Interviewer: Which surface does this 80-residue minibinder cover on its target, a pyridoxamine 5'-phosphate oxidase putative domain-containing protein from Bacillaceae? These are the starting sequences.

Target: MADSEILPPAVATFLNGEQLEEKQHEAMHFLTVDDNGFPYKAMVSVGEVLAYSKDRIRIALWSGTQTDNNAMRSKKAVLLLVTCETAFDIQLMLEPIGRQEGLTLYEGRVLRVKADQAPYAKLESAVRFTLKDPDASLAHWRHKLELLKN

Binder: MTFREALKEFIEFKKKGGDVDSAFFNDPEMSEKMSKLVKLFKEENLTEEELKKALSEEDDEEGIKFVYNYIKAQVDAENQ

In silico complex, binder last:
């Protein structure tokens, strides 16, 4: 039983698709590899990332972006997030599971989770942001999560 | 409203800082504008050549690439 292939409870709770109002300010980074072998970053939120099971994460990406093209080509990504004062790197093997409403939906199998926390310091937060129209964005996020739950 | 008018509206929106690749910067307005573009593309029965011609009239290379790829992905998905 490989614990590094299972989402830690802190991650599963953060990505559970609930309490979006409390989570609305936290950015995550979704890393893919471009055609030239460089890491390529997109910022994502809890509105398009869902812990579907202990070892599966689902993600909605705008179709036709560089990130979507990278994910479709390489099938590999790393999700970076901070929660419970801990930095998590989650390696994913991706499969496209549908295209709906301009989104490509992926299911990622967890290959490895790395938890990182320094003994002399603690993380306070990820990159944070403020939504200009929280009600509209949260409604959009809930809809995207429903697509991922199908 | 025409496809070209909606395209110009999207390009202006993107120039004001709409990052098409980072999902949480893409708010409901982004979703609405892209849905409008796809709807008008279909309603006007535009060809790929007409799409490329309309895109060539805009000056935002990143925005042009995204719109082309987005519409093509939508068309390809419908043909599956």
């Amino acid at each position: 039983m490989a614990d590094s292939e299972i989402l830690p409870p802190a991650v599963a709770t953060f990505l559970n698709g609930e309490q979006l109002e409390e989570k609305q300010h936290e950015a995550m980074h979704f890393l893919t590899v471009d055609d030239n072998g460089f890491p390529y970053k997109a910022m994502v939120s809890v509105g398009e990332v869902l812990a579907y099971s202990k070892d599966r994460i689902r993600i909605a990406l705008w179709s036709g972006t560089q990130t979507d093209n990278n994910a479709m080509r390489s099938k590999k990504a790393v999700l970076l997030l901070v929660t419970c004062e801990t930095a998590f790197d989650i390696q994913l093997m991706l499969e496209p599971i549908g295209r709906q409403e301009g989104l490509t939906l992926y299911e990622g199998r967890v290959l490895r989770v790395k938890a990182d926390q320094a003994p002399y310091a603690k993380l306070e937060s990820a990159v944070r942001f403020t939504l200009k129209d929280p009600d509209a964005s949260l409604a959009h996020w809930r809809h995207k999560l429903e697509l991922l739950k199908n | 409203m025409t496809f070209r008018e909606a395209l110009k509206e999207f390009i202006e929106f993107k120039k004001k800082g709409g990052d098409v690749d980072s999902a949480f910067f893409n708010d409901p307005e982004m979703s609405e504008k892209m849905s409008k573009l796809v709807k008008l593309f279909k309603e006007e029965n535009l060809t790929e050549e007409e799409l490329k011609k309309a895109l060539s009239e805009e000056d935002d290379e990143e925005g042009i690439k995204f719109v082309y790829n987005y519409i093509k992905a939508q068309v390809d998905a419908e043909n599956q």

Designer: It covers several strands and neighbouring loops and helices. A binder loop, including D21, meets target Y40, M43 and T67. Binder helix 2 lies against target W62 and A136, and helix 4 runs past target G64, T65 and G102. Every structure and outcome here is computed, and none is measured. Each mutant is compared with the template, the best binder so far.

Interviewer: What comes of F25Q with Y70H?

Designer: Predicted affinity is higher, and this becomes the template. In helix 4, H70 keeps tyrosine's packing on target W62 and G102 and adds a hydrogen bond to the target's S63 backbone. Binder Q25 only grazes that tryptophan, and binder N26 stops packing on it. The new bond may explain the gain, though neither mutation appears alone.

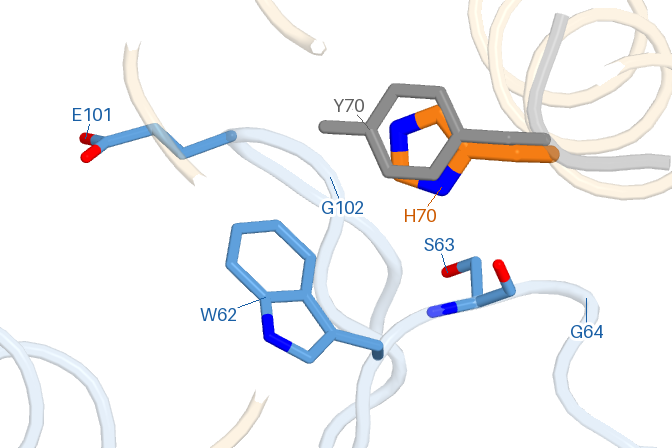
Y70H near target W62, S63 and G102, with the old side chain gray, the new one orange and target residues blue. In every panel, a dashed line is a polar contact in that particular model; the discussion ignores those that don't recur across predictions.

Interviewer: And N69Q with A73Q?

Designer: The modelled interface deteriorates sharply, leaving no reliable binding position. In the template, binder N69 rests on target G64 and binder A73 on target R99. Both replacements are longer and may crowd this face of helix 4.

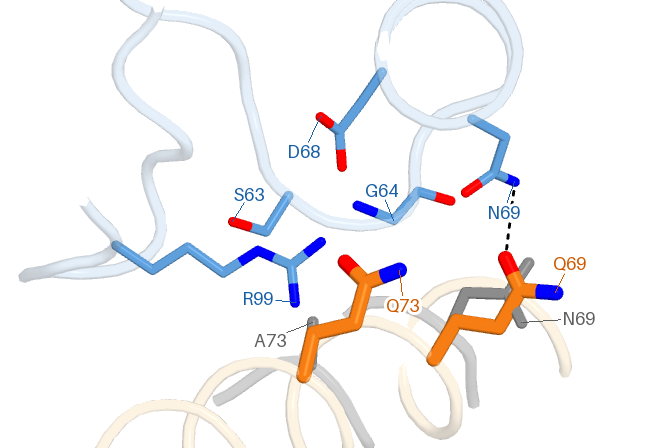
A73Q and N69Q near target G64 and R99.

Interviewer: How about D21L, F24L, F66R and N69V?

Designer: Predicted affinity is far lower, and the binder cannot be placed with confidence. Its D21 normally hydrogen-bonds to target Y40, T65 and T67, which leucine's side chain cannot do. Binder F66 and N69, both against target G64, change too, so the cause is unresolved.

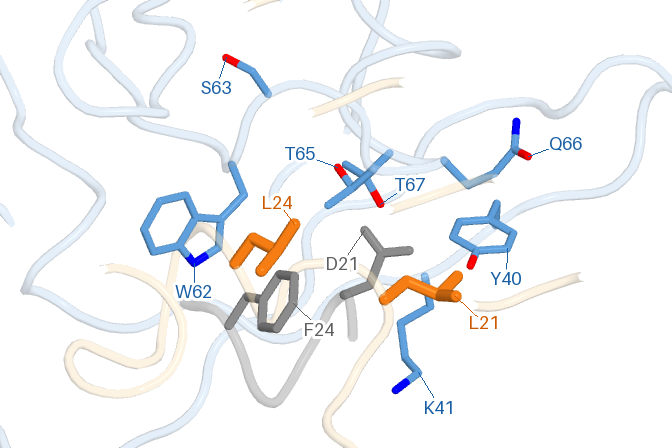
D21L and F24L overlaid on the template's pose, near target Y40, W62 and T67.

Interviewer: What about P28M, K65M and F66N?

Designer: The modelled interface deteriorates severely, and its geometry becomes uncertain. The mutations remove the binder proline that touches target A136 and H140, the lysine that hydrogen-bonds to target Q66, and the ring covering target G64 and T65. Any of these could matter.

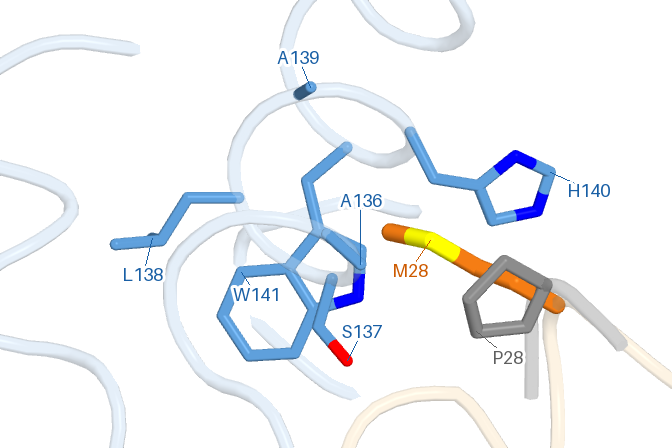
P28M overlaid on the template's pose, near target A136 and H140.

Interviewer: Suppose the mutations are D21H and N26D.

Designer: Predicted affinity is much lower, with no dependable pose. Histidine is polar but lacks the shape and negative charge of binder D21. Binder N26 hydrogen-bonds to target S45, and an aspartate there might be repelled by nearby target E48.

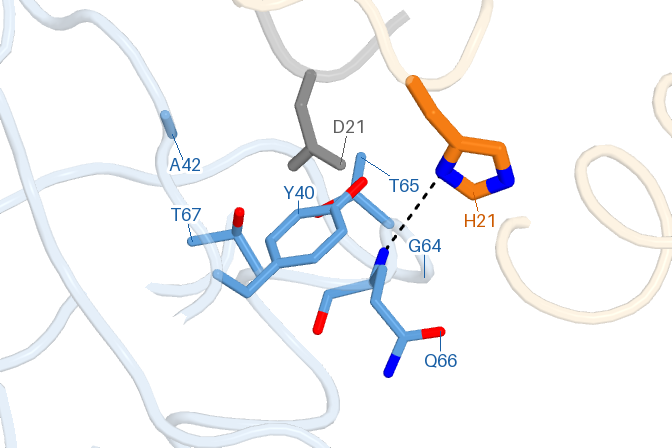
D21H near target Y40, T65 and T67.

Interviewer: What do S22N, S31A, K33H and I64A do?

Designer: Predicted affinity is essentially unchanged, so the template stays. Binder A31 packs on target W62 as serine does, suggesting the hydroxyl is dispensable. Binder N22 merely brushes the target, and positions 33 and 64 make no lasting contact. Binder P28 gains target S137, while binder K65 loses its bond to target Q66.

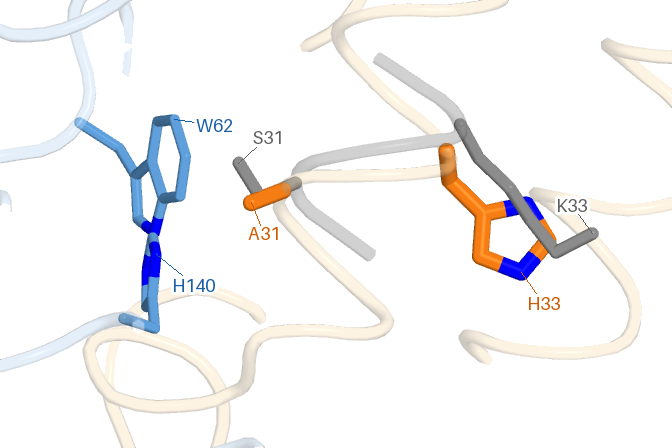
S31A and K33H near target W62 and H140.

Interviewer: Take D21F, N26S, H70Y and A73Y.

Designer: The modelled interface deteriorates greatly, and no convincing arrangement emerges. Phenylalanine cannot supply the side-chain hydrogen bonds of binder D21, and H70Y removes the histidine that bonds to target S63. A tyrosine may also be too bulky beside target R99.

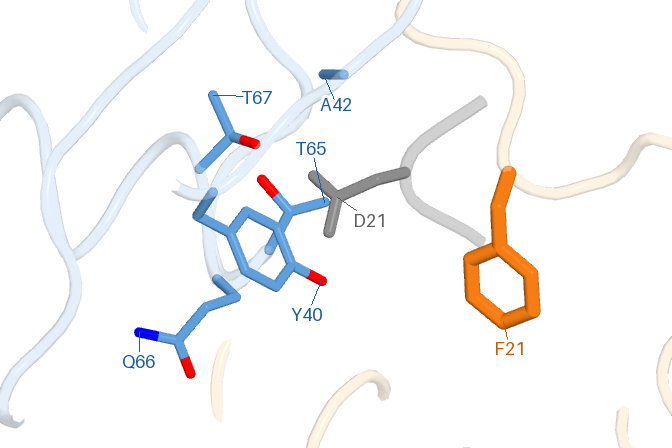
D21F overlaid on the template's pose, near target Y40, T65 and T67.

Interviewer: And D21A, F24W and S31G?

Designer: Predicted affinity is lower, and the docking is uncertain. Alanine adds no bulk at binder position 21, so lost hydrogen bonding is a better shared explanation there than crowding. Glycine may also loosen helix 2 beside target W62, while binder F24 has no stable contact to lose.

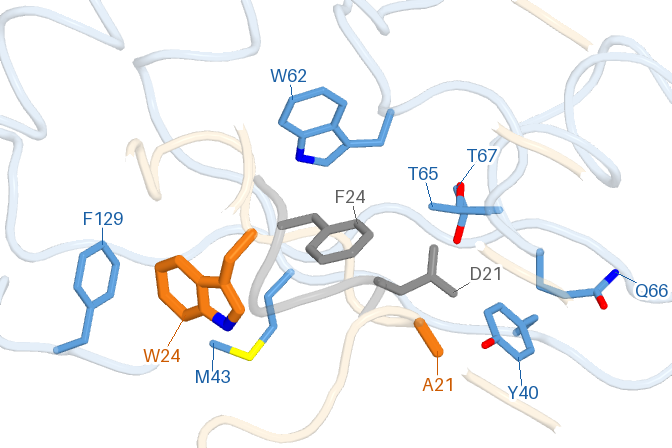
D21A and F24W overlaid on the template's pose, near target Y40, W62 and T67.

Interviewer: Where do S22G, Q25M, S31A and A77K lead?

Designer: The modelled interface holds about level, and the template is kept. Binder G22 and M25 only skim target M43, and binder A31 still meets target W62. In helix 4, K77 packs on target R99 as alanine does, although binder A73 loses that contact.

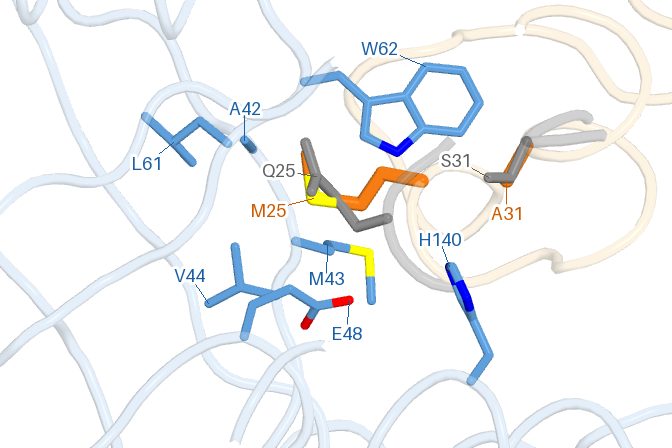
Q25M and S31A near target M43, E48 and W62.

Interviewer: What happens with F24Y, N26Y and N69V?

Designer: Predicted affinity is far lower, without a trustworthy pose. A large ring replaces the binder amide that bonds to target S45, and a branched valine, less suited to helices, replaces the one against target G64. Either could disturb the fit.

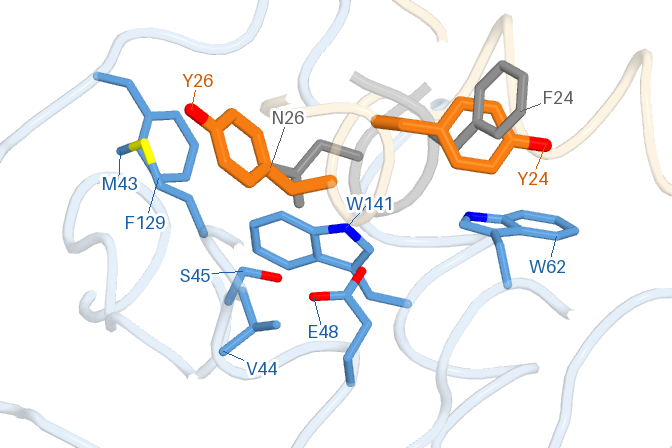
N26Y and F24Y near target S45, E48 and W62.

Interviewer: How does F66H with Q74N fare?

Designer: The modelled interface deteriorates heavily, and the binder's placement is in doubt. Histidine offers a more polar cover for target G64 and T65. Asparagine, one carbon shorter than glutamine, may not reach the backbone of target G102.

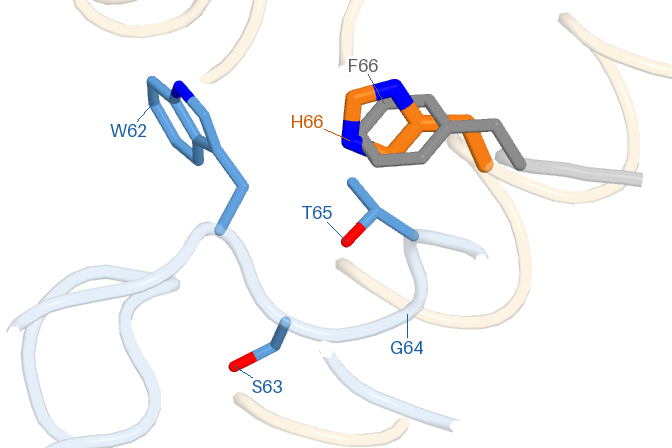
F66H near target G64 and T65.

Interviewer: Consider S22G, N26Q, M30F and M34L.

Designer: The modelled interface improves, making this the template. Binder F30 and L34 both pack on target W62, whose broad ring suits hydrophobic partners; neither methionine makes steady contact. The longer binder Q26 trades target S45 for hydrogen bonds to target A60, H140 and K144, and also touches the tryptophan. Binder G22 remains marginal. The contributions cannot be separated.

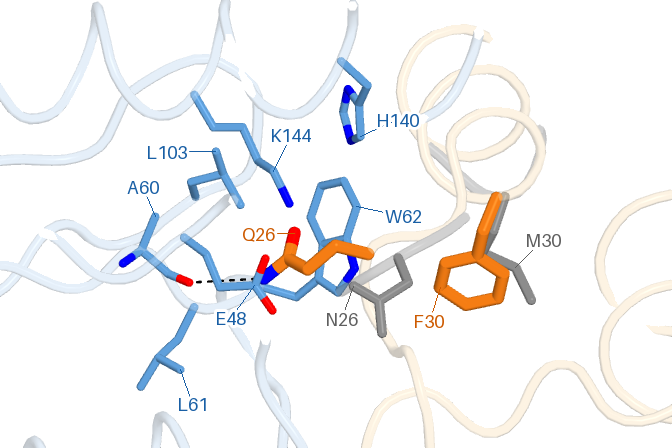
N26Q and M30F near target A60, W62, H140 and K144.

Interviewer: What follows from G22F, Q26A and F66W?

Designer: Predicted affinity is lower. Binder F22 gains packing on target M43, but A26 gives up glutamine's contacts for others with target S137 and W141. Binder W66 retains target T65 but loses G64, and binder P28 leaves target S137 and H140. The losses apparently outweigh the gains.

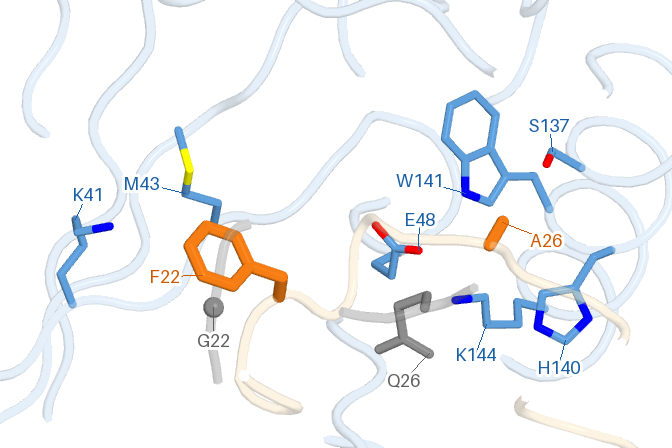
Q26A and G22F near target M43, S137 and W141.

Interviewer: And P28A, K65R and Q74K?

Designer: The modelled interface deteriorates steeply. Binder A28 keeps target H140 but not S137, and binder K74 loses both the packing and the backbone hydrogen bond at target G102. Binder position 65 hardly engages either way, so the other mutations are likelier causes.

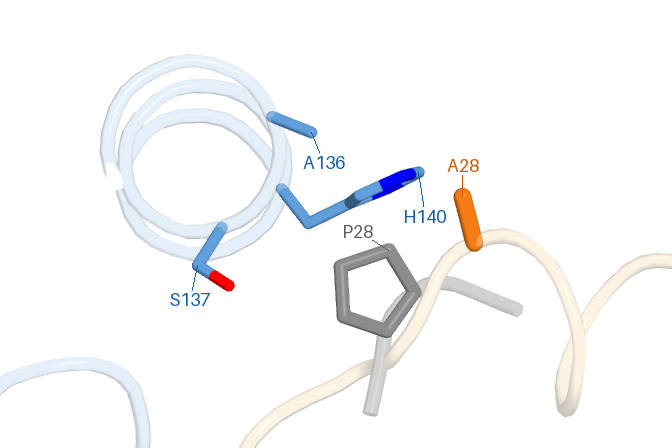
P28A near target A136, S137 and H140.

Interviewer: What about V20N, F24L, F30M and Q74N?

Designer: Predicted affinity is lower, with contacts thinning at every mutated site. The binder's loop loses target T65 at position 20 and target F129 at position 24. Binder M30 scarcely reaches target W62, and binder N74 no longer hydrogen-bonds to target G102.

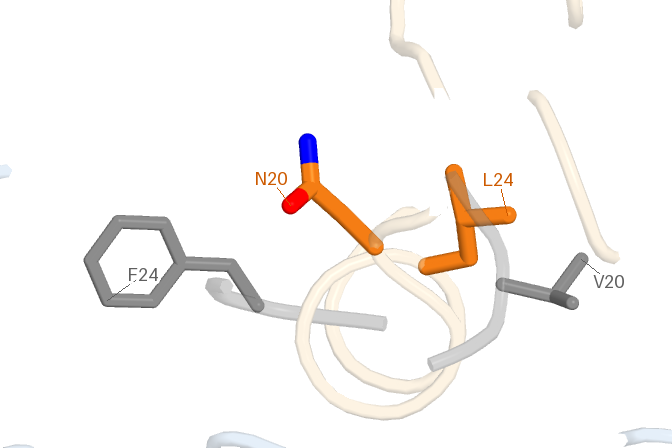
F24L and V20N, with the template overlaid on the new pose and no target residue close enough to draw.

Interviewer: How do F24Y, L34I and F66Y compare?

Designer: Here the modelled interface deteriorates substantially. Binder Y24 leaves target F129, and binder I34 loses target W62, perhaps because isoleucine branches closer to the backbone. Binder Y66 still covers target G64 and T65, so the contacts show no penalty for its hydroxyl.

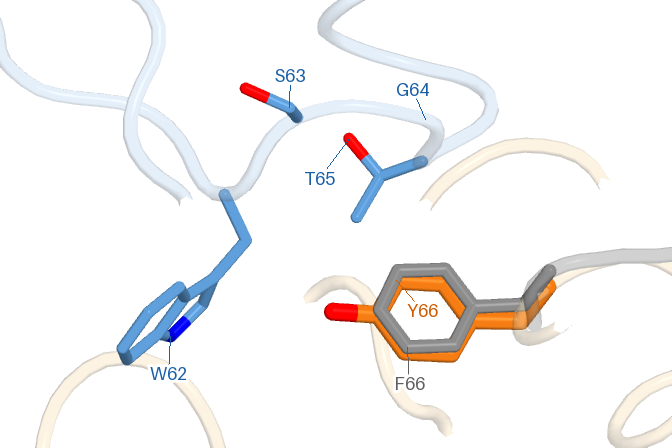
F66Y near target G64 and T65.

Interviewer: What is the effect of A23Y, Q25G and D27S?

Designer: Predicted affinity is much higher, and all three enter the template. Where alanine barely reaches target M43, binder Y23 packs across target A27, M43, V127 and F129, a hydrophobic patch well suited to a ring. Binder G25 keeps the backbone hydrogen bond to target W62, and binder S27 makes no stable contact. Binder D21 also gains a backbone bond to target M43. The tyrosine is a plausible driver, possibly helped by glycine's flexibility.

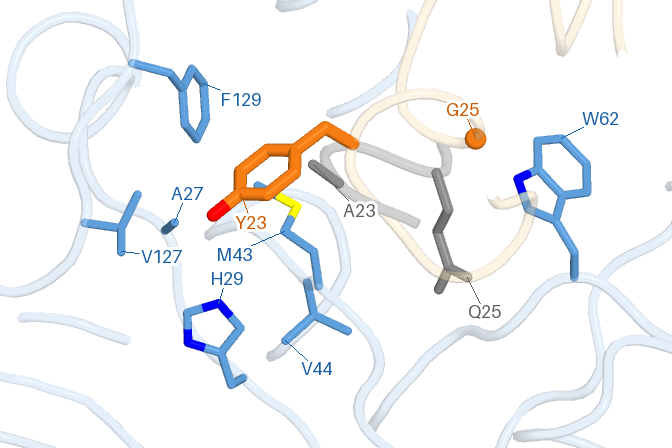
Q25G and A23Y near target M43, W62, V127 and F129.

Interviewer: And S31L with Q74H?

Designer: The modelled interface deteriorates considerably. Binder L31 adds target H140 to its contact with W62, but binder P28 loses target S137 and H140, as though the larger side chain displaces helix 2. Binder H74 touches target G102 without glutamine's hydrogen bond.

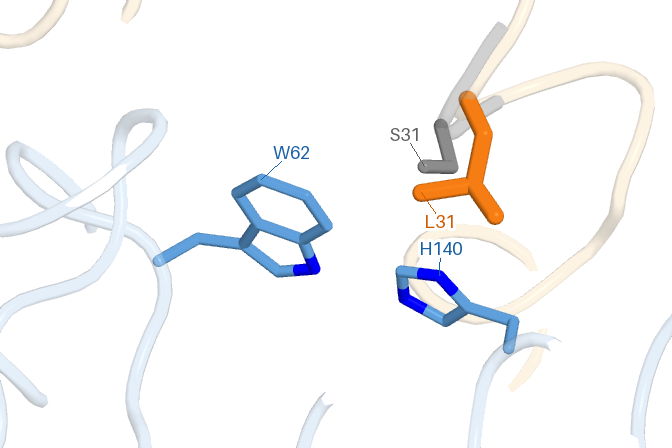
S31L near target W62 and H140.

Interviewer: What about Y23F with A73K?

Designer: Predicted affinity is far lower. Binder F23 keeps most of the hydrophobic patch but loses target V127. Binder K73 forms a salt bridge with target D68 and a hydrogen bond to target N69, yet brings its positive charge close to target R99. Binder Q26 also loses a bond to target E48. Repulsion or crowding may cancel the benefit of the salt bridge.

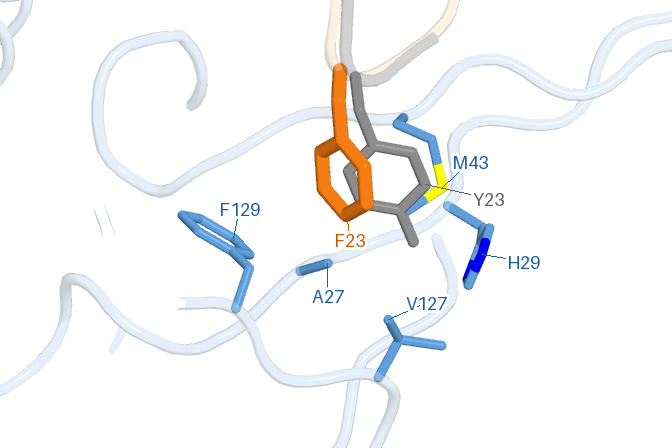
Y23F near target M43, V127 and F129.

Interviewer: Which design is best overall?

Designer: The one carrying S22G, A23Y, F25G, N26Q, D27S, M30F, M34L and Y70H. Its predicted affinity is far higher than at the start, and its interface is modelled with confidence.

Final binder: MTFREALKEFIEFKKKGGDVDGYFGQSPEFSEKLSKLVKLFKEENLTEEELKKALSEEDDEEGIKFVYNHIKAQVDAENQ

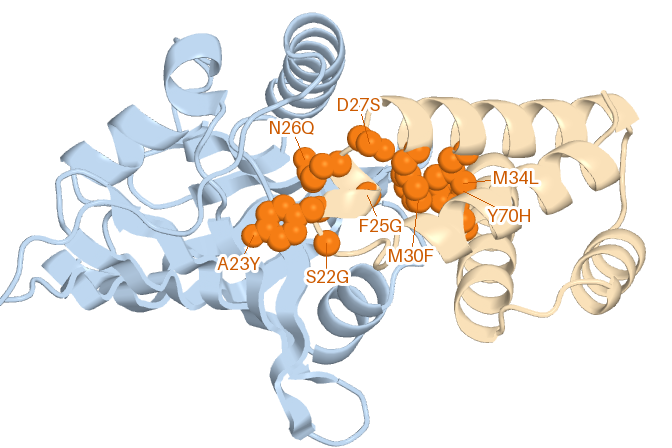
The final complex, with the target pale blue, the binder pale orange and side chains that differ from the start as orange spheres.

Interviewer: So what does this target want from a binder?

Designer: In the binder's loop, the predictions favor aspartate at 21 to hydrogen-bond with target Y40, T65 and T67, and tyrosine at 23 over the patch around target M43 and F129. Glycine at 25 bonds to target W62 through its backbone, and glutamine at 26 ends up bonding to target S45 and E48.

In helix 2, they favor proline at 28 against target A136, S137 and H140, with phenylalanine at 30, serine or alanine at 31 and leucine at 34 around target W62. In helix 4, they favor phenylalanine at 66 and asparagine at 69 over target G64, alanine at 73 beside target R99, and histidine at 70 and glutamine at 74 to bond with the backbone of target S63 and G102.

These preferences are inferred from combined mutations. They argue against replacing binder D21, F24, F66 or Q74, adding bulk at 31 or 73, and gaining one contact at the expense of its neighbours.